This document concerns a HEAT repeat domain-containing protein from Cytophagales and a designed binder of 75 residues.

Target sequence: MHTLKDTHHIQNGVKNFPMSKVAELKKQFESNDWKIRLKASDELAAIGTVESLSFLRDQLESEDNWIRNAAVLGLMETRKQQFFKAIVDRISELGFHEEIGTMVYALKNFDCSNELLFICKLYLNGNAEVQMSTSTILAEQKFRVTEDELLSTLQLLNEHELKTEDFKIKYELIKK

Starting binder sequence: MIEFPGSIEGLKAAIERIEDSGEEDEPLNINLLILLYYFLTRQARELGDEEAAEEAFERRLDAERKWVELQRRRR

The two are predicted to dock like this:
Amino acid sequence: MHTLKDTHHIQNGVKNFPMSKVAELKKQFESNDWKIRLKASDELAAIGTVESLSFLRDQLESEDNWIRNAAVLGLMETRKQQFFKAIVDRISELGFHEEIGTMVYALKNFDCSNELLFICKLYLNGNAEVQMSTSTILAEQKFRVTEDELLSTLQLLNEHELKTEDFKIKYELIKK
Amino acid sequence: MIEFPGSIEGLKAAIERIEDSGEEDEPLNINLLILLYYFLTRQARELGDEEAAEEAFERRLDAERKWVELQRRRR
């Protein structure tokens, strides 16, 4: 028996040491079972370490909408404003032809006060799920806008509403 | 920086503040009124208050008219 060299065997006993909780949850997040993935995302967000939250943020870059959705549902529960830009940027990259509804829904847990134009674009061009989420954000938050953003928002509204016959008729009467 | 309230009560308060200011015809305030009345119209329709929605829409058109007249004078 190597008494002090049996520290090598003690370290071999430590090889049966279970994975860290974060490492285990990351593996569970990669599951094909969506329920396991969502639970792992919630638990990673609840742990709230730099490692666990950076992992979730990185998953926003996935081309698989089910992965993005699981990640953003975890991140939204943190309410940590530092993730807001990553979510907004990813929505913008994906565009309206992609499955963005859950990521837009998540924005309600963040301060959107500087993004009135962006929220209005989503409201006007989005599907019913996107419109419902952005309508809630617009009703519940206060917005700070620059004069340029105000004018851009008004231009967006006018361009969108000129597609409707009723507004077009009334607007032409104003111009006369 | 311009603060834009999101609630019906906030929208009405912001409109009243501008309209009682004596400065409602300033270009920035005309544009604020247009946006405030747009969202007030939307919120009233979501609550099913069509009379309030139509009133807010007509007030929006009044502000749009002021904006068009202001732009014509700049030409």
């Amino acid at each position: 028996m190597h008494t002090l060299k049996d520290t090598h065997h003690i370290q071999n006993g430590v090889k049966n040491f279970p994975m860290s909780k974060v490492a285990e949850l990351k593996k569970q997040f990669e599951s094909n079972d969506w329920k396991i993935r969502l639970k792992a995302s919630d638990e990673l967000a609840a742990i709230g370490t730099v490692e666990s939250l950076s992992f979730l943020r990185d998953q926003l870059e996935s081309e698989d909408n089910w992965i993005r959705n699981a990640a953003v549902l975890g991140l939204m529960e943190t309410r940590k404003q530092q993730f807001f830009k990553a979510i907004v940027d990813r929505i913008s990259e994906l565009g309206f032809h992609e499955e963005i509804g859950t990521m837009v829904y998540a924005l309600k847990n963040f301060d959107c006060s500087n993004e009135l134009l962006f929220i209005c674009k989503l409201y006007l061009n989005g599907n019913a799920e996107v419109q419902m989420s952005t309508s809630t954000i617009l009703a519940e938050q206060k917005f700070r806008v620059t004069e340029d953003e105000l004018l851009s928002t008004l231009q967006l509204l006018n361009e969108h509403e000129l597609k409707t016959e009723d507004f077009k008729i009334k607007y032409e009467l104003i111009k006369k | 920086m311009i603060e834009f309230p999101g609630s019906i009560e906030g929208l009405k308060a912001a409109i009243e503040r501008i309209e009682d200011s004596g400065e409602e015809d300033e270009p920035l305030n005309i544009n604020l009124l247009i946006l405030l009345y747009y969202f007030l119209t939307r919120q009233a329709r979501e609550l099913g208050d069509e009379e309030a929605a139509e009133e807010a829409f007509e007030r929006r058109l009044d502000a749009e008219r002021k904006w068009v007249e202001l732009q014509r004078r700049r030409r």

Every structure and every binding effect described here was computed, not measured in an experiment.

Trial 1 made the double change F4I/N31I to the starting design, which served as the first running best. The pair was computed to be favorable and was carried forward. Binder residue 4 sits in strand 1, where its backbone hydrogen-bonded to the target's F143, and that pairing survived. The side chain moved from F143 to V145, another greasy residue. In helix 2, N31 had touched the target's L150 and L154; I31 touched both and added L151. Swapping a polar side chain for a greasy one among leucines may have helped, but the two changes came together, so neither can be given the credit.

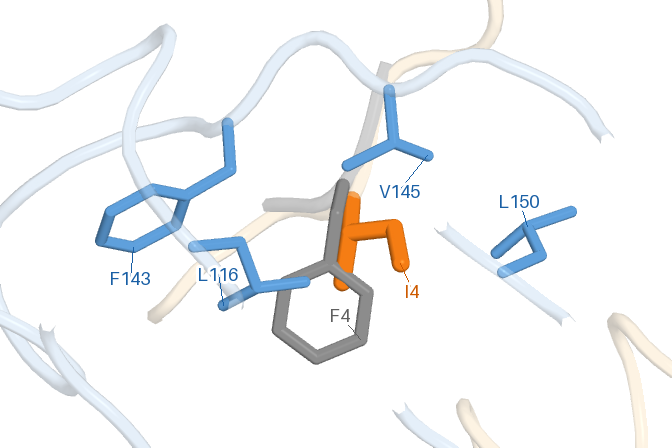
Close-up of F4I near the target's F143 and V145, with the old side chain in gray, the new one in orange and the target's residues in blue. In every panel, a dashed line is a polar contact in that particular model; a bond that most other predictions lack is treated as absent in the text.

Trial 2 tested E46I, in helix 2 of the binder. It was computed to be strongly unfavorable, so the running best stayed as it was. In the starting design, E46 had made a hydrogen bond to the target's S135, a small polar residue on a helix. The model could not place I46 with confidence, so its new surroundings are unknown. A likely reason for the loss is that isoleucine's side chain is purely hydrocarbon and cannot hydrogen-bond to the serine.

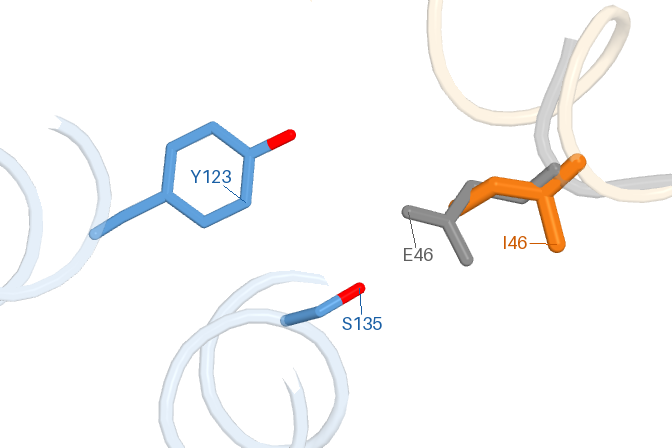
Close-up of E46I near the target's Y123 and S135.

In trial 3 the change was L61Y, on helix 3 of the binder. The prediction was unfavorable, and the change was dropped. L61 had rested against two residues on one target helix: the hydrocarbon part of K170 and the greasy I174. Y61 kept the contact with K170 but lost the one with I174. Tyrosine is larger than leucine and carries a polar hydroxyl, so it was perhaps a poorer partner for this small greasy patch.

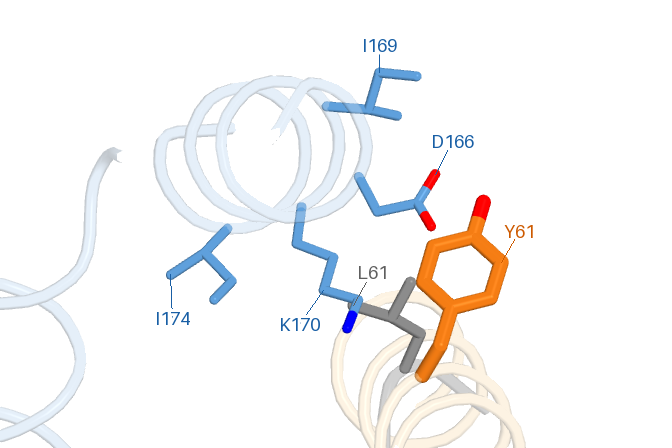
Close-up of L61Y near the target's K170 and I174.

Trial 4 replaced an acid with its neutral relative of similar shape, E3N, in strand 1. This too was computed to be unfavorable, and the running best was kept. E3 had only grazed the target's K142, F143 and R144; N3 still brushed F143 and R144 but no longer reached K142. With two positively charged target residues close by, the loss of a negative charge is a plausible cause. Elsewhere the binder's F39 gained a contact with the target's L138 and R72 a hydrogen bond to the backbone of K175, while L35 lost T153.

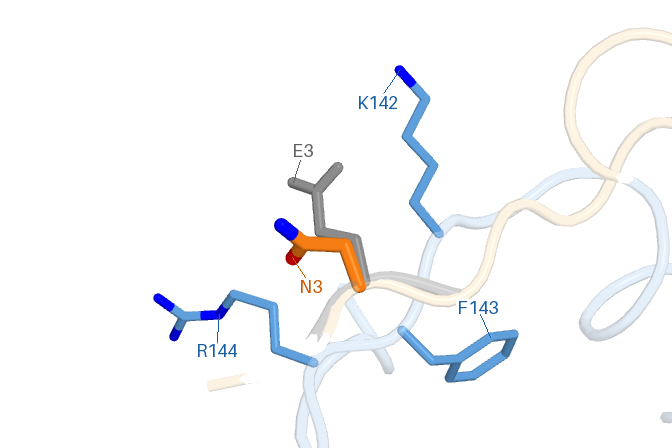
Close-up of E3N near the target's K142, F143 and R144.

Trial 5 exchanged one aromatic residue for a bigger one, F57W, in helix 3. The change was computed to be strongly unfavorable and was not kept. F57 had lain against the target's F167 and K170, a pairing of ring with ring and ring with a lysine side chain. Tryptophan is also aromatic, so aromatic character alone was evidently not enough. Its extra bulk may not have fitted, though W57 had no reliable predicted position from which to check this.

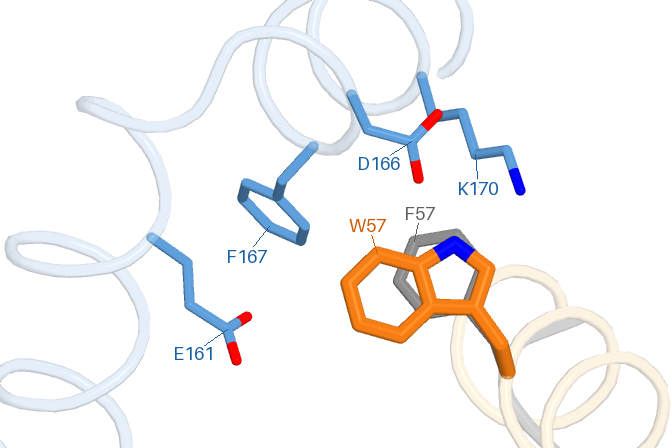
Close-up of F57W near the target's F167 and K170.

Trial 6 made two changes at once, I4F/R60I. Together they were computed to be strongly unfavorable, and the running best remained in place. I4 had paired through its backbone with the target's F143 and touched V145 with its side chain. R60, in helix 3, had formed a salt bridge with the target's E161 and lain along F167. Neither new side chain was placed with confidence. Losing the positive charge opposite E161 could explain the result, but this trial cannot separate that from the return of phenylalanine at position 4.

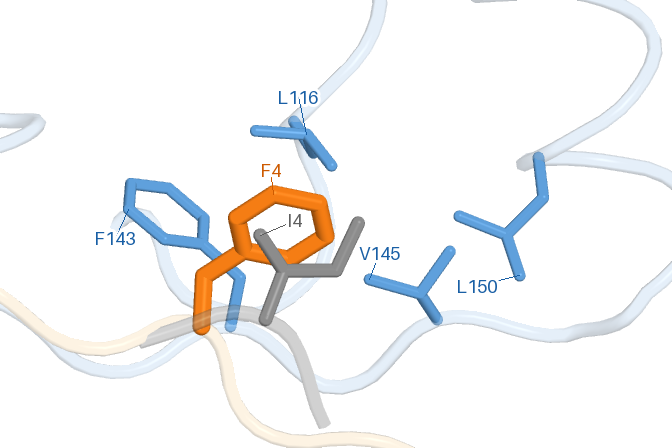
Close-up of I4F, made together with R60I, near the target's F143 and V145.

Trial 7 reversed a charge in helix 2 with R42E. It was computed to be unfavorable and went no further. R42 had covered the target's Y123 and L138 and hydrogen-bonded to S135. E42 kept Y123, now with a hydrogen bond to it, but lost both S135 and L138. The binder's F39 picked up L138 instead, which did not make up the difference. Glutamate's side chain is shorter than arginine's, so it probably covered less of this mixed polar and greasy surface.

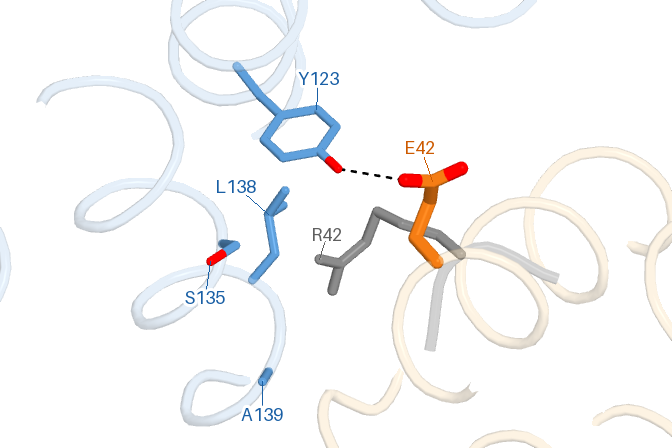
Close-up of R42E near the target's Y123, S135 and L138.

Trial 8 was another charge reversal, E58K, in helix 3. The outcome was unfavorable by computation, and E58 stayed. In the starting design E58 had formed a salt bridge with the target's K170, but in the running best it had no steady contact with the target, and neither did K58. The contacts therefore do not explain the result. Charge offers one possible reason: a lysine here would tend to repel K170, where a glutamate would attract it.

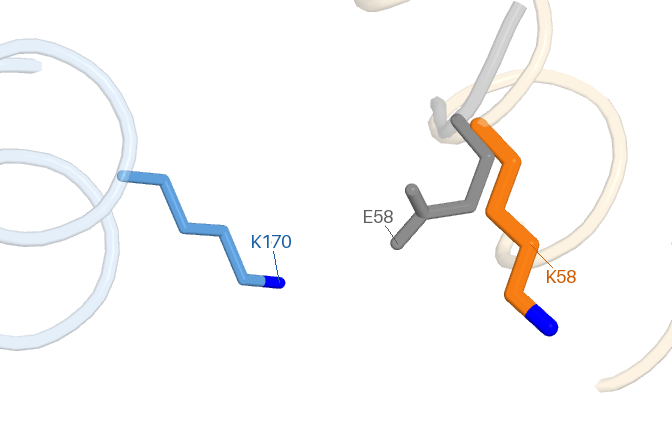
Close-up of E58K near the target's K170.

Trial 9 returned to helix 3 with L61R. It was computed to be unfavorable, leaving the running best unchanged. L61 had been in contact with the target's K170 and I174. R61 only skimmed K170 and L173, and the contact with I174 was gone. Placing a positive charge beside the target's own lysine probably counted against the change. As with L61Y, the greasy contact with I174 was lost, while a new contact between the binder's F39 and the target's L138 did not compensate.

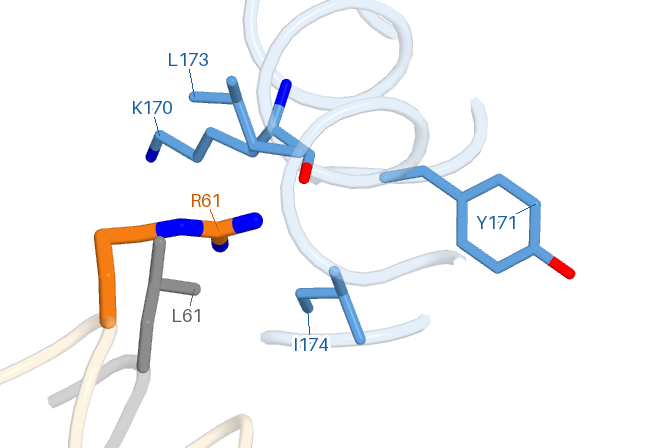
Close-up of L61R near the target's K170, L173 and I174.

Trial 10 stripped a side chain away with L35G, in the middle of helix 2. The computed effect was unfavorable, and L35 was retained. L35 had touched four target residues, L150, T153, L154 and L157, three of them leucines. G35 could do no more than graze L154, and the neighboring L32 of the binder also lost its contact with L150. The simplest reading is that glycine, having no side chain beyond a hydrogen, left greasy target surface uncovered.

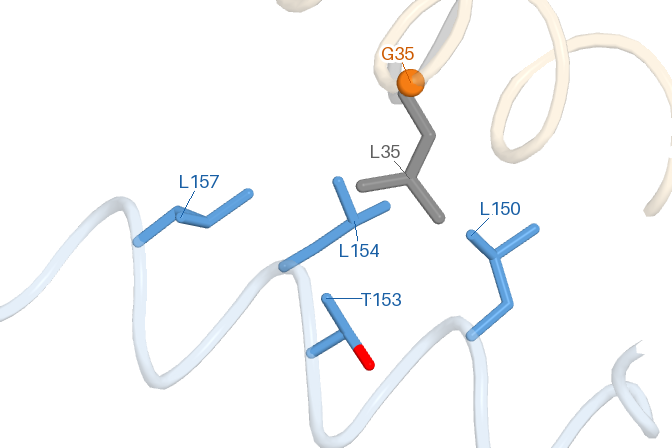
Close-up of L35G near the target's L150, T153, L154 and L157.

Trial 11 put a much larger side chain near the start of helix 2 with L28W. This was computed to be strongly unfavorable, and the change was discarded. L28 had a single contact, with the target's E147, where it could touch only the hydrocarbon part of that acidic side chain. W28 was given no dependable position. One possible reason is size: tryptophan is far bulkier than leucine and may not have been accommodated.

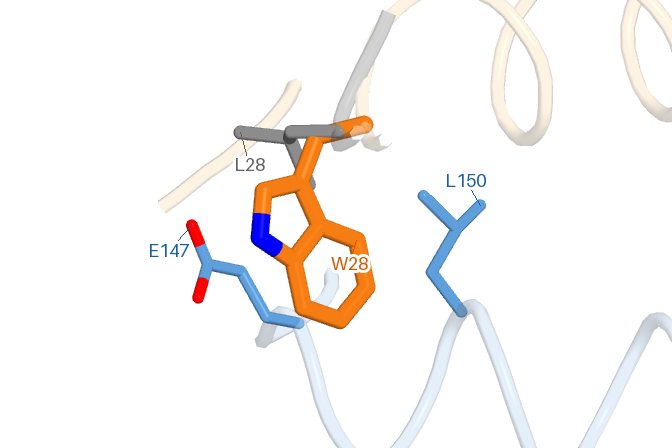
Close-up of L28W near the target's E147 and L150.

Trial 12 went from an aromatic to a smaller greasy residue, F39L, in helix 2. It was computed to be strongly unfavorable, so F39 stayed in the running best. F39 had rested on the target's C120, close to L138, which it touched in some of the models. L39 could not be located with confidence. Leucine is still greasy but lacks the ring and fills less space, so it may have left part of this spot empty.

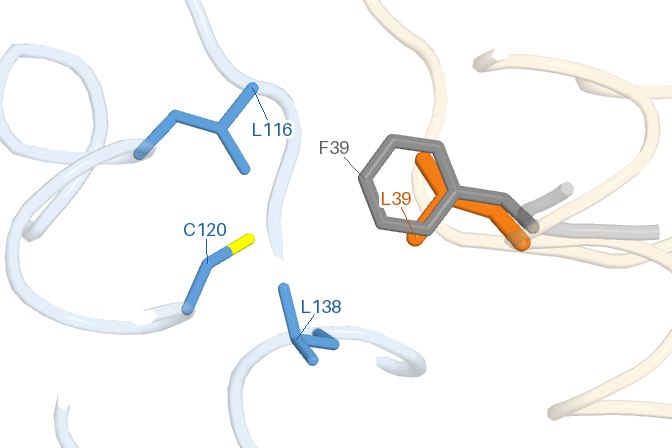
Close-up of F39L near the target's L116, C120 and L138.

Trial 13 swapped one positively charged residue for another, R65K, in helix 3. The change was computed to be favorable and became part of the running best. R65 had only skimmed the target's I174, whereas K65 settled against it. The binder's R72 also gained a hydrogen bond to the backbone of K175, while L61 lost its contact with I174. Since the charge was unchanged, the difference may lie in lysine's slimmer side chain resting more easily on the isoleucine.

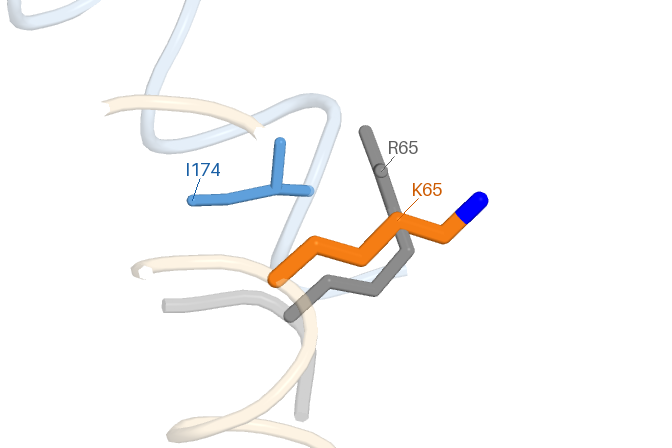
Close-up of R65K near the target's I174.

Trial 14 changed the arginine at position 60 by itself, as R60H. The change was computed to be strongly unfavorable and was rejected. R60 had held a salt bridge with the target's E161, a hydrogen bond to N158 and a contact with F167. H60 had no trustworthy placement. Histidine is shorter and mostly uncharged at neutral pH, so it would be a weaker partner for E161. The same reasoning fits R60I in trial 6, although that change had come with another.

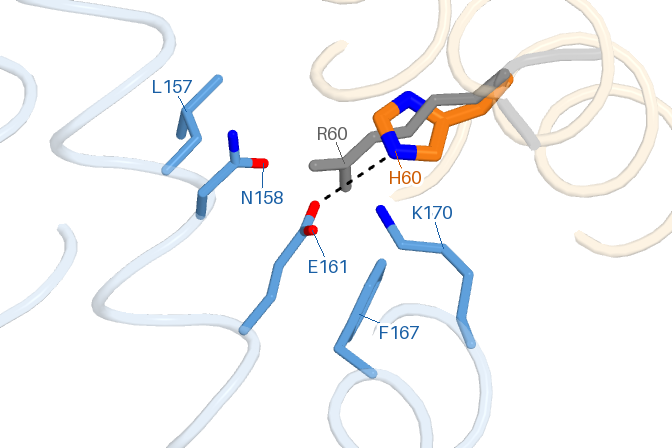
Close-up of R60H near the target's N158, E161 and F167.

Trial 15 was I31N, which put the original asparagine back in helix 2. It was computed to be strongly favorable and was carried forward. I31 had touched the target's L150 and L154; N31 kept only L154. Elsewhere, the binder's L32 lost L150 and L35 lost T153. The contacts do not explain this gain, since they became fewer. The result does suggest that N31I was not the helpful half of trial 1, though the binder had also acquired R65K by then.

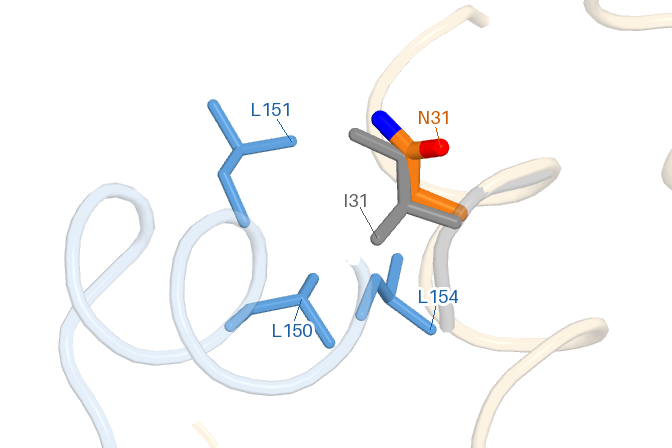
Close-up of I31N near the target's L150, L151 and L154.

The overall best was the design that came out of trial 15. It differs from the starting design by F4I and R65K, and its computed binding is far better.

Final binder sequence: MIEIPGSIEGLKAAIERIEDSGEEDEPLNINLLILLYYFLTRQARELGDEEAAEEAFERRLDAEKKWVELQRRRR

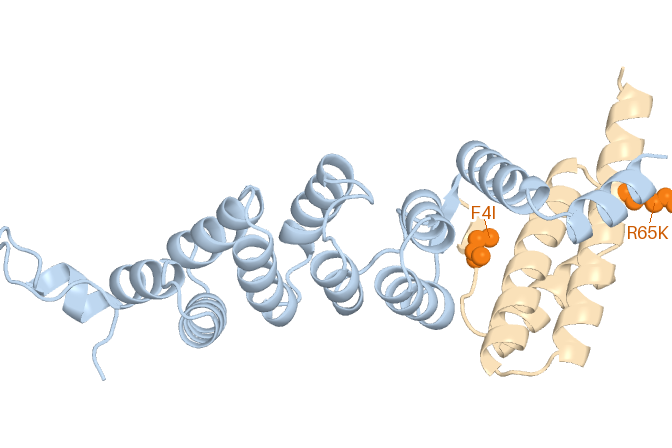
The whole final complex, with the target in pale blue, the binder in pale orange and the side chains that differ from the start as orange spheres.

The predictions favor a binder that meets this target along three stretches. In strand 1, the backbones of I2 and I4 pair with the target's V145 and F143. Isoleucine at position 4 is the likelier choice over phenylalanine, but it was never tested alone. An acid at position 3 suits the nearby K142 and R144.

Helix 2 needs greasy side chains of the right size: leucine at 28 and 35, and phenylalanine at 39. Tryptophan at 28, glycine at 35 and leucine at 39 all fared worse. Position 31 is an exception, with asparagine favored despite its leucine neighbors. Arginine at 42 and glutamate at 46 serve the more polar area around the target's Y123 and S135.

Helix 3 calls for phenylalanine at 57, leucine at 61 and arginine at 60, the last facing the target's E161. Lysine is preferred to arginine at 65, and glutamate to lysine at 58. Binder residues such as I34, Y38 and R72 also make contacts, but they were never varied, so their importance is untested.

What the predictions advise against is adding bulk at positions 28 and 57, giving up the positive charge at 60, placing new positive charge near K170, and replacing the hydrogen-bonding residue at 46 with a greasy one. More contacts did not always mean a better prediction, as position 31 shows.